The target is an acyl-CoA thioesterase from Verrucomicrobiota, possibly one domain of a longer protein.

Target sequence: MEASIKIKVPFYDLDPMNVVWHGNYVKYFEQARCALLNELQFNYPEMAKMGYAFPVVKMEVKYIRPSEFEQEILVKAKLVDSENYLHVKYLITDAVTGAKICEAQTKQMCVSLTKKTSYFELPTEVLKKLKSI

Starting nanobody (VHH), numbered sequentially along the chain: QVQLQESGGGLVQSGGSLRLSCAASRNISIFFVIGWYRQAPGNQRELVASIVDKGYIGYVDSVKGRFTISRDIAENTVYLQMNSLNPEDTAVYYCKGEDYSDIDDPEYWGKGTQVTVSS

Folding the sequences together gives this model.
């Protein structure tokens, strides 16, 4: 399962070198992840209705090329099969040339909102949502 | 190993049209990006048009509104419809595919097809 969004880089995401500040890529990952979760009908409101939260517990980012003001970039989020985490991989490319800009991944742990406990293995009802495709 | 072969080039008068084809020896769905580049004499090779991922289309400004890129996955072919041609479009046109699913991100080029636009 995967989803993509296209972003036109806004001026306020730039650092003093006129490229996207490295931390702002995390916002782009989240936007693509939300698009993916919407396709699964399992975005954050649906998680909360089921009694769960999914904090990010690990993130890895590889910065390959910079991106600039008004550059159009494609942010792709792909669900990775996992019994233990909501695991998502990301690829950011120039939307015109297809050149790689950034690669990343996140892992989110399932936490019960009522019991205040973490799940080492994903609950069955969560696994069904992740595999509903 | 993928082979790309362009066809459809030739001589055309200013204001005319040509359609280029790029036939792939294997399934073009393996390419994260596939598209057209051109090189005029004395210049560097430049991007013209591309299809990125599952269908995001990009054009350089100089061809927007005149050129249309498309693909036929069943025929393993990518097309470039070139309308309202002018002498500045004269170049060798190359097809390029990039496969980001492999370890070294291989890229593949066709041999090129000449487009000449007379005034």
């Amino acid at each position: 399962m995967e989803a993509s969004i296209k972003i036109k880089v806004p001026f306020y995401d730039l650092d003093p070198m006129n490229v996207v500040w490295h931390g702002n890529y995390v916002k782009y990952f989240e936007q693509a992840r939300c698009a993916l979760l919407n396709e699964l009908q399992f975005n954050y409101p649906e998680m909360a209705k089921m009694g769960y939260a999914f904090p990010v517990v690990k993130m890895e980012v590889k910065y390959i090329r910079p991106s600039e003001f008004e550059q159009e970039i494609l942010v792709k989020a792909k669900l990775v099969d996992s019994e233990n985490y909501l695991h998502v991989k990301y690829l950011i490319t120039d939307a015109v040339t297809g050149a790689k800009i950034c690669e990343a991944q996140t892992k989110q742990m399932c936490v019960s909102l009522t019991k205040k406990t973490s799940y080492f293995e994903l609950p069955t009802e969560v696994l069904k949502k992740l595999k509903s495709i | 190993q993928v082979q790309l072969q362009e066809s459809g080039g030739g001589l055309v008068q200013s204001g005319g049209s040509l359609r280029l084809s790029c036939a792939a020896s294997r399934n073009i769905s393996i390419f994260f990006v596939i598209g057209w580049y051109r090189q005029a004499p004395g210049n560097q090779r430049e991007l013209v048009a591309s299809i990125v991922d599952k269908g995001y289309i990009g054009y350089v400004d100089s061809v927007k509104g005149r050129f249309t890129i498309s693909r036929d996955i069943a025929e393993n072919t990518v097309y470039l419809q070139m309308n309202s041609l002018n002498p500045e479009d004269t170049a060798v046109y190359y097809c390029k595919g990039e496969d980001y699913s492999d370890i070294d991100d291989p890229e593949y080029w066709g041999k090129g097809t000449q487009v000449t636009v007379s005034s």

Every structure and every judgement about binding below came from computation; nothing was measured at the bench.

## Candidate 1: Y56D and Y100R

The first candidate changed two tyrosines of the starting nanobody. Y56, in CDR2, packed on S4 and L74 of the target. Y100, in CDR3, lay against the target's G98 and K100, and its side chain hydrogen-bonded to the backbone of G98. By the model, the double mutant was much less likely to bind, and the parent sequence stayed as it was. No reliable placement came out, so there are no new contacts to read. One likely factor is that R100 lacks tyrosine's aromatic ring and brings positive charge near the target's K100, but the pair was not separated.

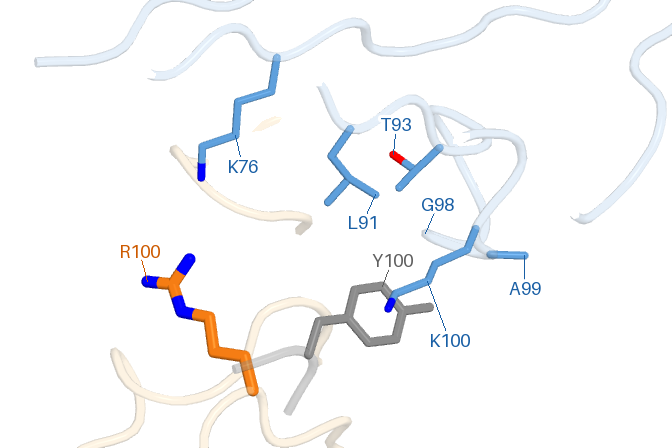
Y100R laid onto the parent pose, with the old side chain in gray, the new one in orange and target residues, including G98 and K100, in blue. The close-ups each come from a single predicted structure, whose polar contacts are dashed; the text follows the consensus of the predictions, so the two can differ.

## Candidate 2: S50Y

S50 sits in CDR2, where its small side chain hydrogen-bonded to the backbone of the target's V96. This candidate replaced it with tyrosine and changed nothing else. The model rated it much less likely to bind, and S50 was kept. The predicted complex was too uncertain to show what Y50 touched. Size is the probable problem: a bulky ring took the place of a very small side chain at a close contact.

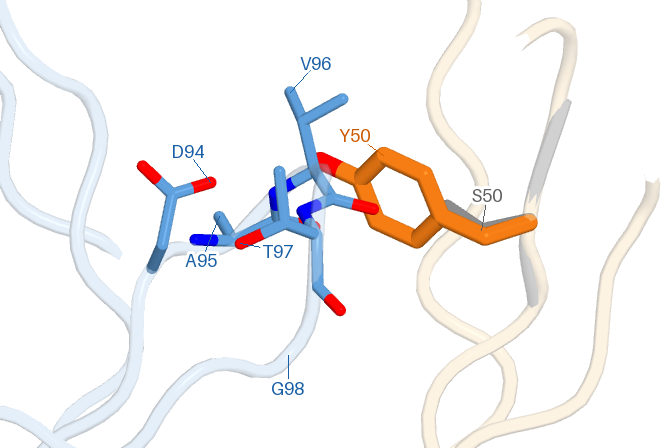
S50Y laid onto the parent pose, near target residues A95, V96 and T97.

## Candidate 3: E98G

E98, in CDR3, made only light contact with the target's T97. Here it became glycine, again as a single mutation. Predicted binding became much less likely, and the parent sequence was unchanged. The model reached no dependable arrangement, and so slight a contact does not explain so large a drop. Glycine's extra backbone flexibility may have loosened the CDR3 loop.

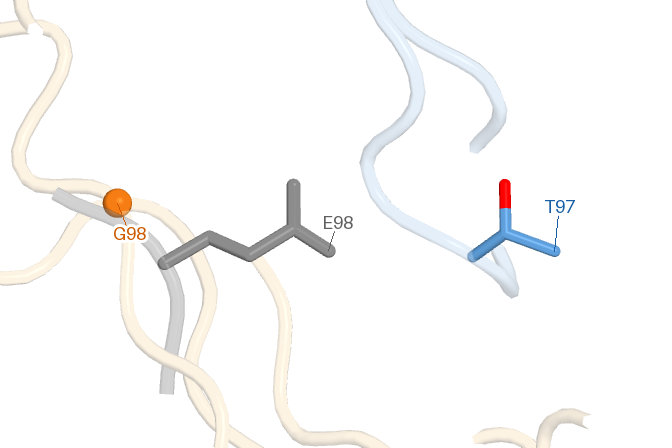
E98G beside target residue T97.

## Candidate 4: Y100L and D105S

Both mutations fell in CDR3. Y100 had its packing on the target's G98 and K100 and its hydrogen bond to the G98 backbone; D105 packed on K100 and formed a salt bridge with it. With leucine and serine in their places, the candidate was much less likely to bind, by the model, and neither mutation was carried forward. No trustworthy pose emerged. Leucine is greasy but has no hydroxyl, and serine has no charge to offer K100, so either change could have contributed.

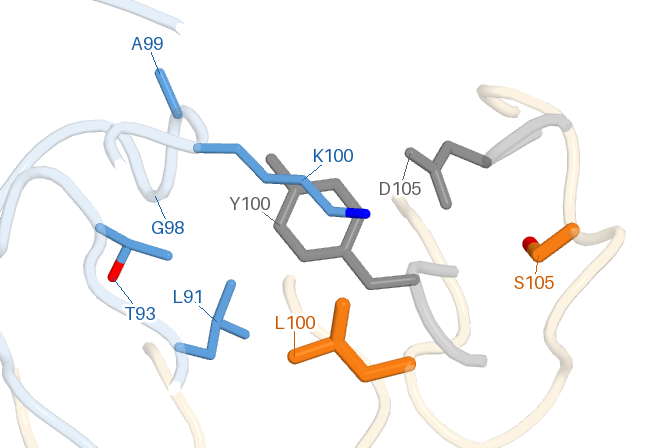
Y100L and D105S laid onto the parent pose, near target residues G98, A99 and K100.

## Candidate 5: Y100G and D105S

The same two positions were changed again, with D105S repeated and Y100 now cut back to glycine. The contacts at stake were the same: Y100 with G98 and K100, and D105 with K100. Again the model made binding much less likely, and the parent sequence stood. The interface could not be placed with confidence. Glycine has no side chain to replace tyrosine's packing or hydrogen bond, although D105S may share the blame.

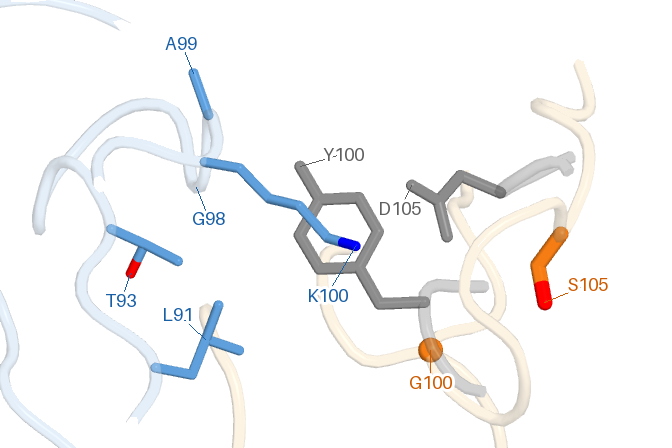
Y100G and D105S laid onto the parent pose, near target residues G98, A99 and K100.

## Candidate 6: F32Y

F32, in CDR1, packed on L91 and T93, two strand residues of the target. The mutation to tyrosine kept the ring and added a hydroxyl. Predicted affinity was higher, and F32Y entered the parent sequence. Y32 still packed on L91 and T93 and now hydrogen-bonded to T93 as well. As this was a single mutation, the gain belongs to it, and the added polar contact is the likely reason.

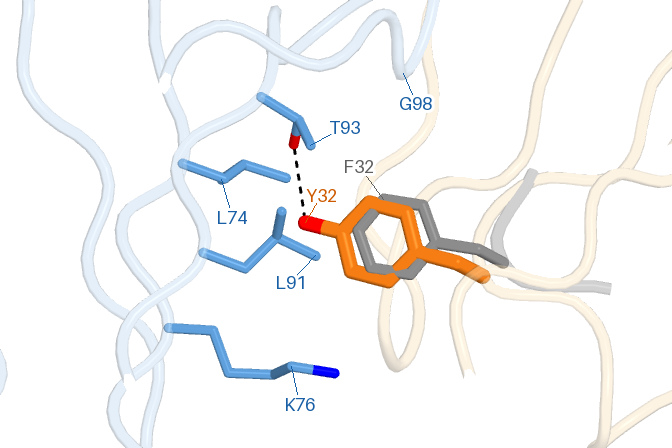
F32Y near target residues L91 and T93.

## Candidate 7: D53L and D105Q

D53, in CDR2, hydrogen-bonded to the target's S4, though it also sat close to the like-charged E2. D105 packed on K100 and paired with its charge, with the target's acidic E103 nearby. Leucine and glutamine replaced these two acids. The candidate was much less likely to bind, by the model, and both aspartates stayed. The model offered no firm view of the new contacts. Both mutations removed negative charge from a surface with exposed lysines, a plausible cause that cannot be assigned to one position.

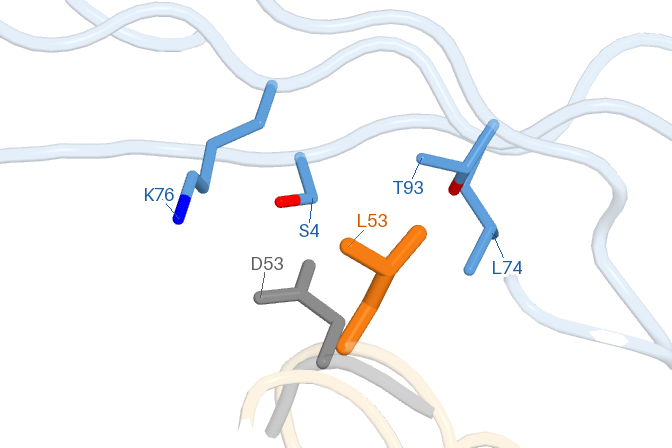
D53L laid onto the parent pose, near target residues S4 and K76.

## Candidate 8: Y32F and G58A

Y32 packed on the target's L91 and T93 and hydrogen-bonded to T93; G58, in CDR2, only brushed V96. This candidate returned position 32 to phenylalanine and put alanine at 58. It came out much less likely to bind, by the model, and was dropped without a settled pose. Since F32 had been workable in the starting nanobody, G58A probably accounts for much of the fall, perhaps because even a methyl group was too much there.

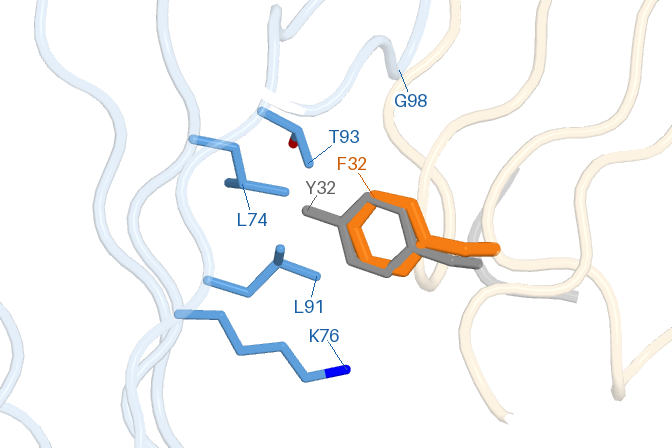
Y32F near target residues L91 and T93.

## Candidate 9: Y32V and Y56N

Two tyrosines were changed: Y32, with its packing on L91 and T93 and its hydrogen bond to T93, and Y56, which now packed on the target's K6 and L74. Valine and asparagine took their places. Binding was predicted to be much less likely, so both tyrosines remained. No clear interface was modelled. Valine offers neither a ring nor a hydroxyl at position 32, which may have mattered, but Y56N was not tested apart from it.

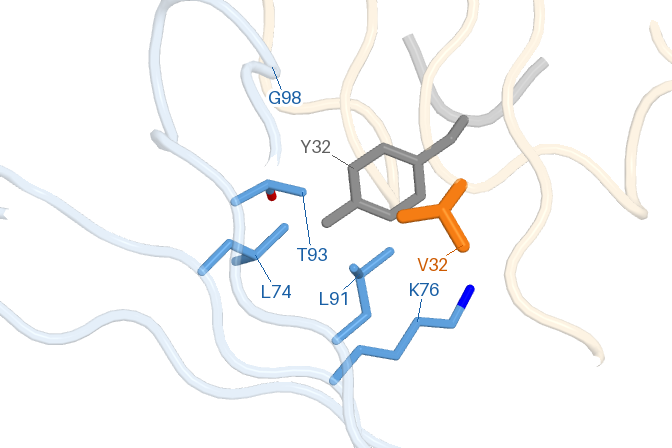
Y32V near target residues L91 and T93.

## Candidate 10: V33Y and K54R

V33, in CDR1, packed on the target's G98. K54, in CDR2, packed on E2 and formed a salt bridge with it. The mutations put tyrosine at 33 and arginine at 54. The model considered this candidate much less likely to bind, and the parent sequence did not change. Its contacts could not be determined. K54R preserved the positive charge, so the extra bulk of Y33 is the more likely culprit, though this is not proven.

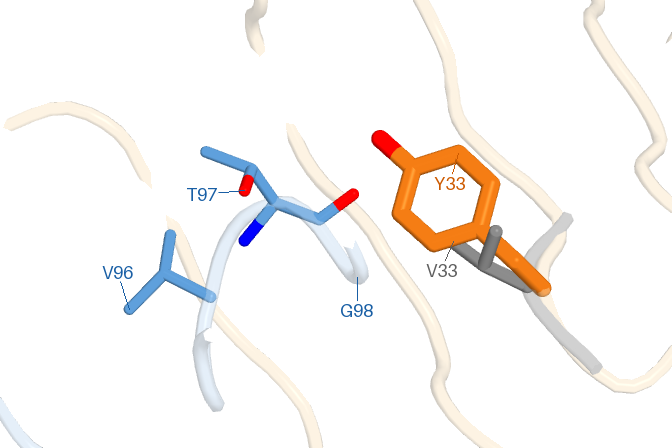
V33Y laid onto the parent pose, near target residues V96, T97 and G98.

## Candidate 11: D53F and Y100N

D53 supplied its hydrogen bond to S4, and Y100 its contacts with G98 and K100. Phenylalanine replaced the first and asparagine the second. Once more the result was much less likely to bind, by the model, and nothing was carried forward. The predicted pose was not reliable. F53 cannot replace aspartate's charge and N100 has no aromatic ring, but the two effects remain entangled.

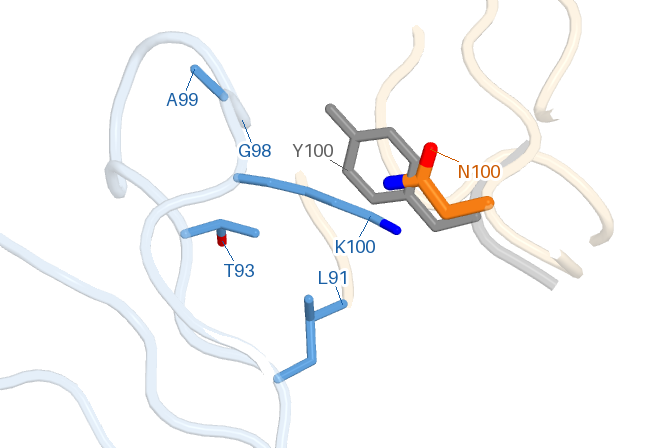
Y100N laid onto the parent pose, near target residues G98, A99 and K100.

## Candidate 12: V52I and E98V

V52, in CDR2, packed on the target's L74 and G98, while E98 had no steady contact. Isoleucine and valine were introduced together. Predicted affinity was higher, and both mutations joined the parent sequence. I52 packed on L74, A95, V96 and G98, a wider contact that suits its slightly larger greasy side chain. V98 still had no steady contact, so its share is unknown. Elsewhere, Y56 regained packing on S4 and Y100 gained a hydrogen bond to the backbone of K100.

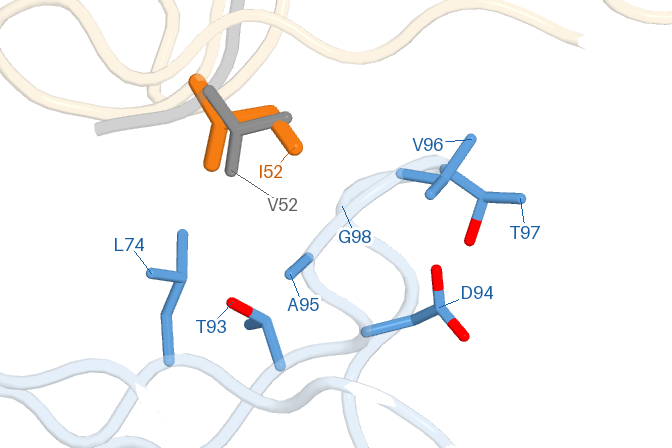
V52I near target residues L74, A95, V96 and G98.

## Candidate 13: Y56Q and D99I

Y56 packed on the target's S4 and L74; D99, in CDR3, had no steady contact. They became glutamine and isoleucine. This candidate's predicted affinity was higher, and both mutations were kept. Q56 packed on L74 and A95 and hydrogen-bonded to the backbone of A95, while I99 touched nothing steadily. The binder's D102 also gained a salt bridge with K89. Glutamine's polar side chain suits that exposed backbone, but D99I may have helped too.

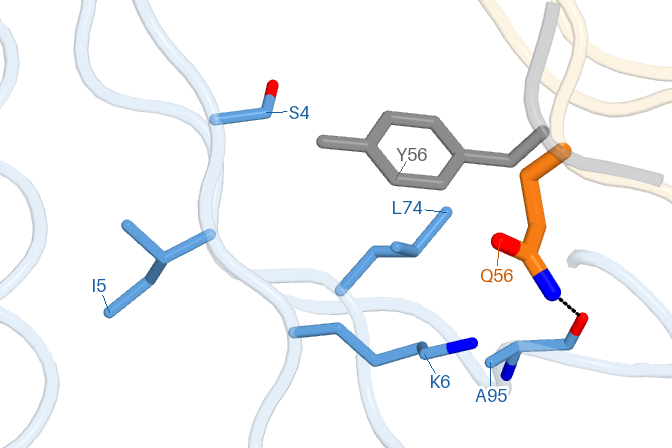
Y56Q near target residues S4, L74 and A95.

## Candidate 14: Y100D and D105T

Y100 now hydrogen-bonded to the backbones of G98 and K100 and packed on K100, where D105 also packed and formed its salt bridge. Aspartate and threonine replaced them. The model found this candidate much less likely to bind, and the parent sequence held. No new interface could be read with confidence. D100 put a negative charge near K100 but lacked tyrosine's ring, which may be why it was a poor substitute.

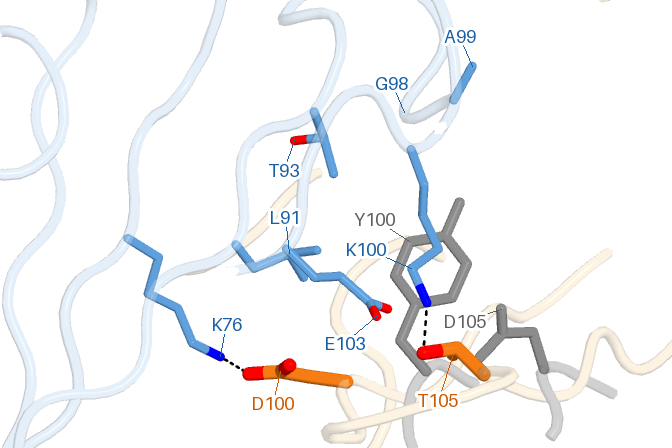
Y100D and D105T near target residues G98, K100 and E103.

## Candidate 15: D53W and Y100W

D53 hydrogen-bonded to S4 and both packed on and salt-bridged K76; Y100 kept its contacts with G98 and K100. Both positions became tryptophan. By the model, binding was much less likely, and neither mutation was retained. The model did not commit to a pose. Tryptophan at 53 gave up the charge that pairs with K76, a probable cost, while W100's own effect stayed hidden.

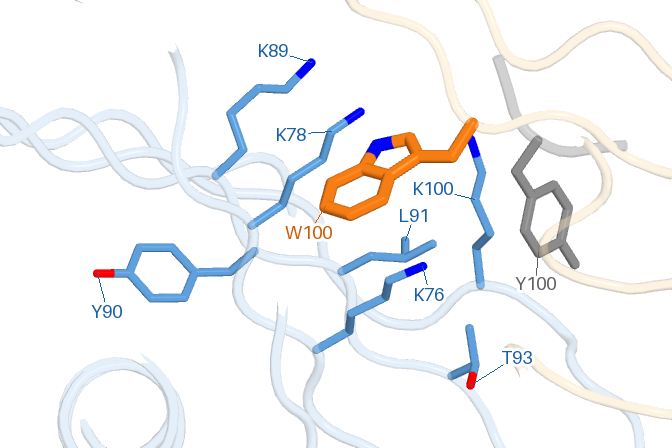
Y100W near target residues K89, L91 and K100.

## Candidate 16: Y32N

Y32 packed on L91 and T93 and hydrogen-bonded to T93. Asparagine replaced it, with no other mutation. Predicted affinity was lower, a plain drop rather than a collapse, and Y32 stayed. N32 only grazed K76, and Y100 lost its hydrogen bond to the K100 backbone. Asparagine is polar but has no aromatic ring, which probably explains the lost packing.

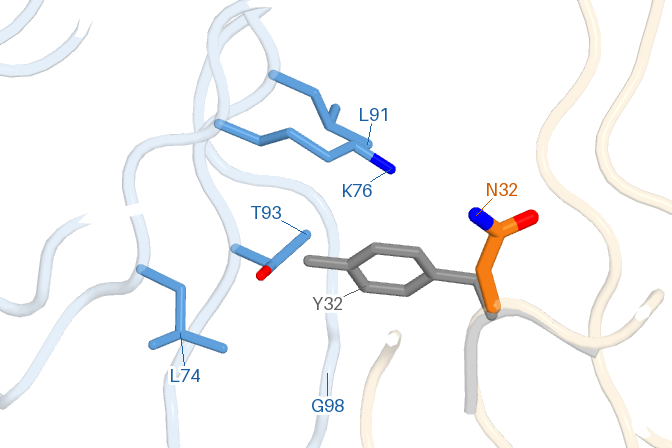
Y32N near target residues K76, L91 and T93.

## The final design

The best design was the parent sequence left after candidate 13. It carried F32Y, V52I, Y56Q, E98V and D99I, and its predicted affinity was far higher than that of the starting nanobody.

Final sequence: QVQLQESGGGLVQSGGSLRLSCAASRNISIFYVIGWYRQAPGNQRELVASIIDKGQIGYVDSVKGRFTISRDIAENTVYLQMNSLNPEDTAVYYCKGVIYSDIDDPEYWGKGTQVTVSS

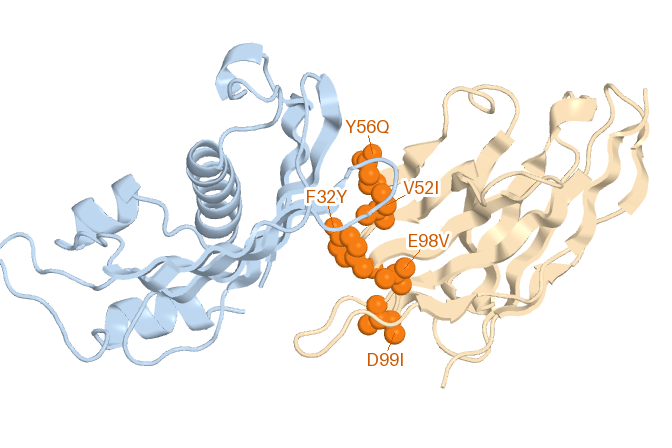
The whole final complex, with the target in pale blue, the binder in pale orange and the changed side chains as orange spheres.

## What this target wants from a binder

The predictions favor a binder that grips the target's 95–100 loop and the strands beside it. Position 32 favors an aromatic side chain with a hydroxyl, to pack on L91 and T93 and hydrogen-bond to T93. Position 52 favors a branched greasy residue, with isoleucine reaching further than valine. Position 50 favors a small serine, and V33 and G58 are also best left alone, though each was changed only alongside another mutation.

Charge matters around the edges. The predictions favor acids at 53, 102 and 105, facing K76, K89 and K100, and a base at 54, facing E2. Replacing D53 or D105 always went badly, but never in isolation. At 56, glutamine looked promising, while aspartate and asparagine appeared only in failing pairs.

Y100 is best kept: arginine, leucine, glycine, asparagine, aspartate and tryptophan all accompanied large predicted losses, each with a second mutation. Glycine at 98 is best avoided; valine was tolerated there alongside V52I.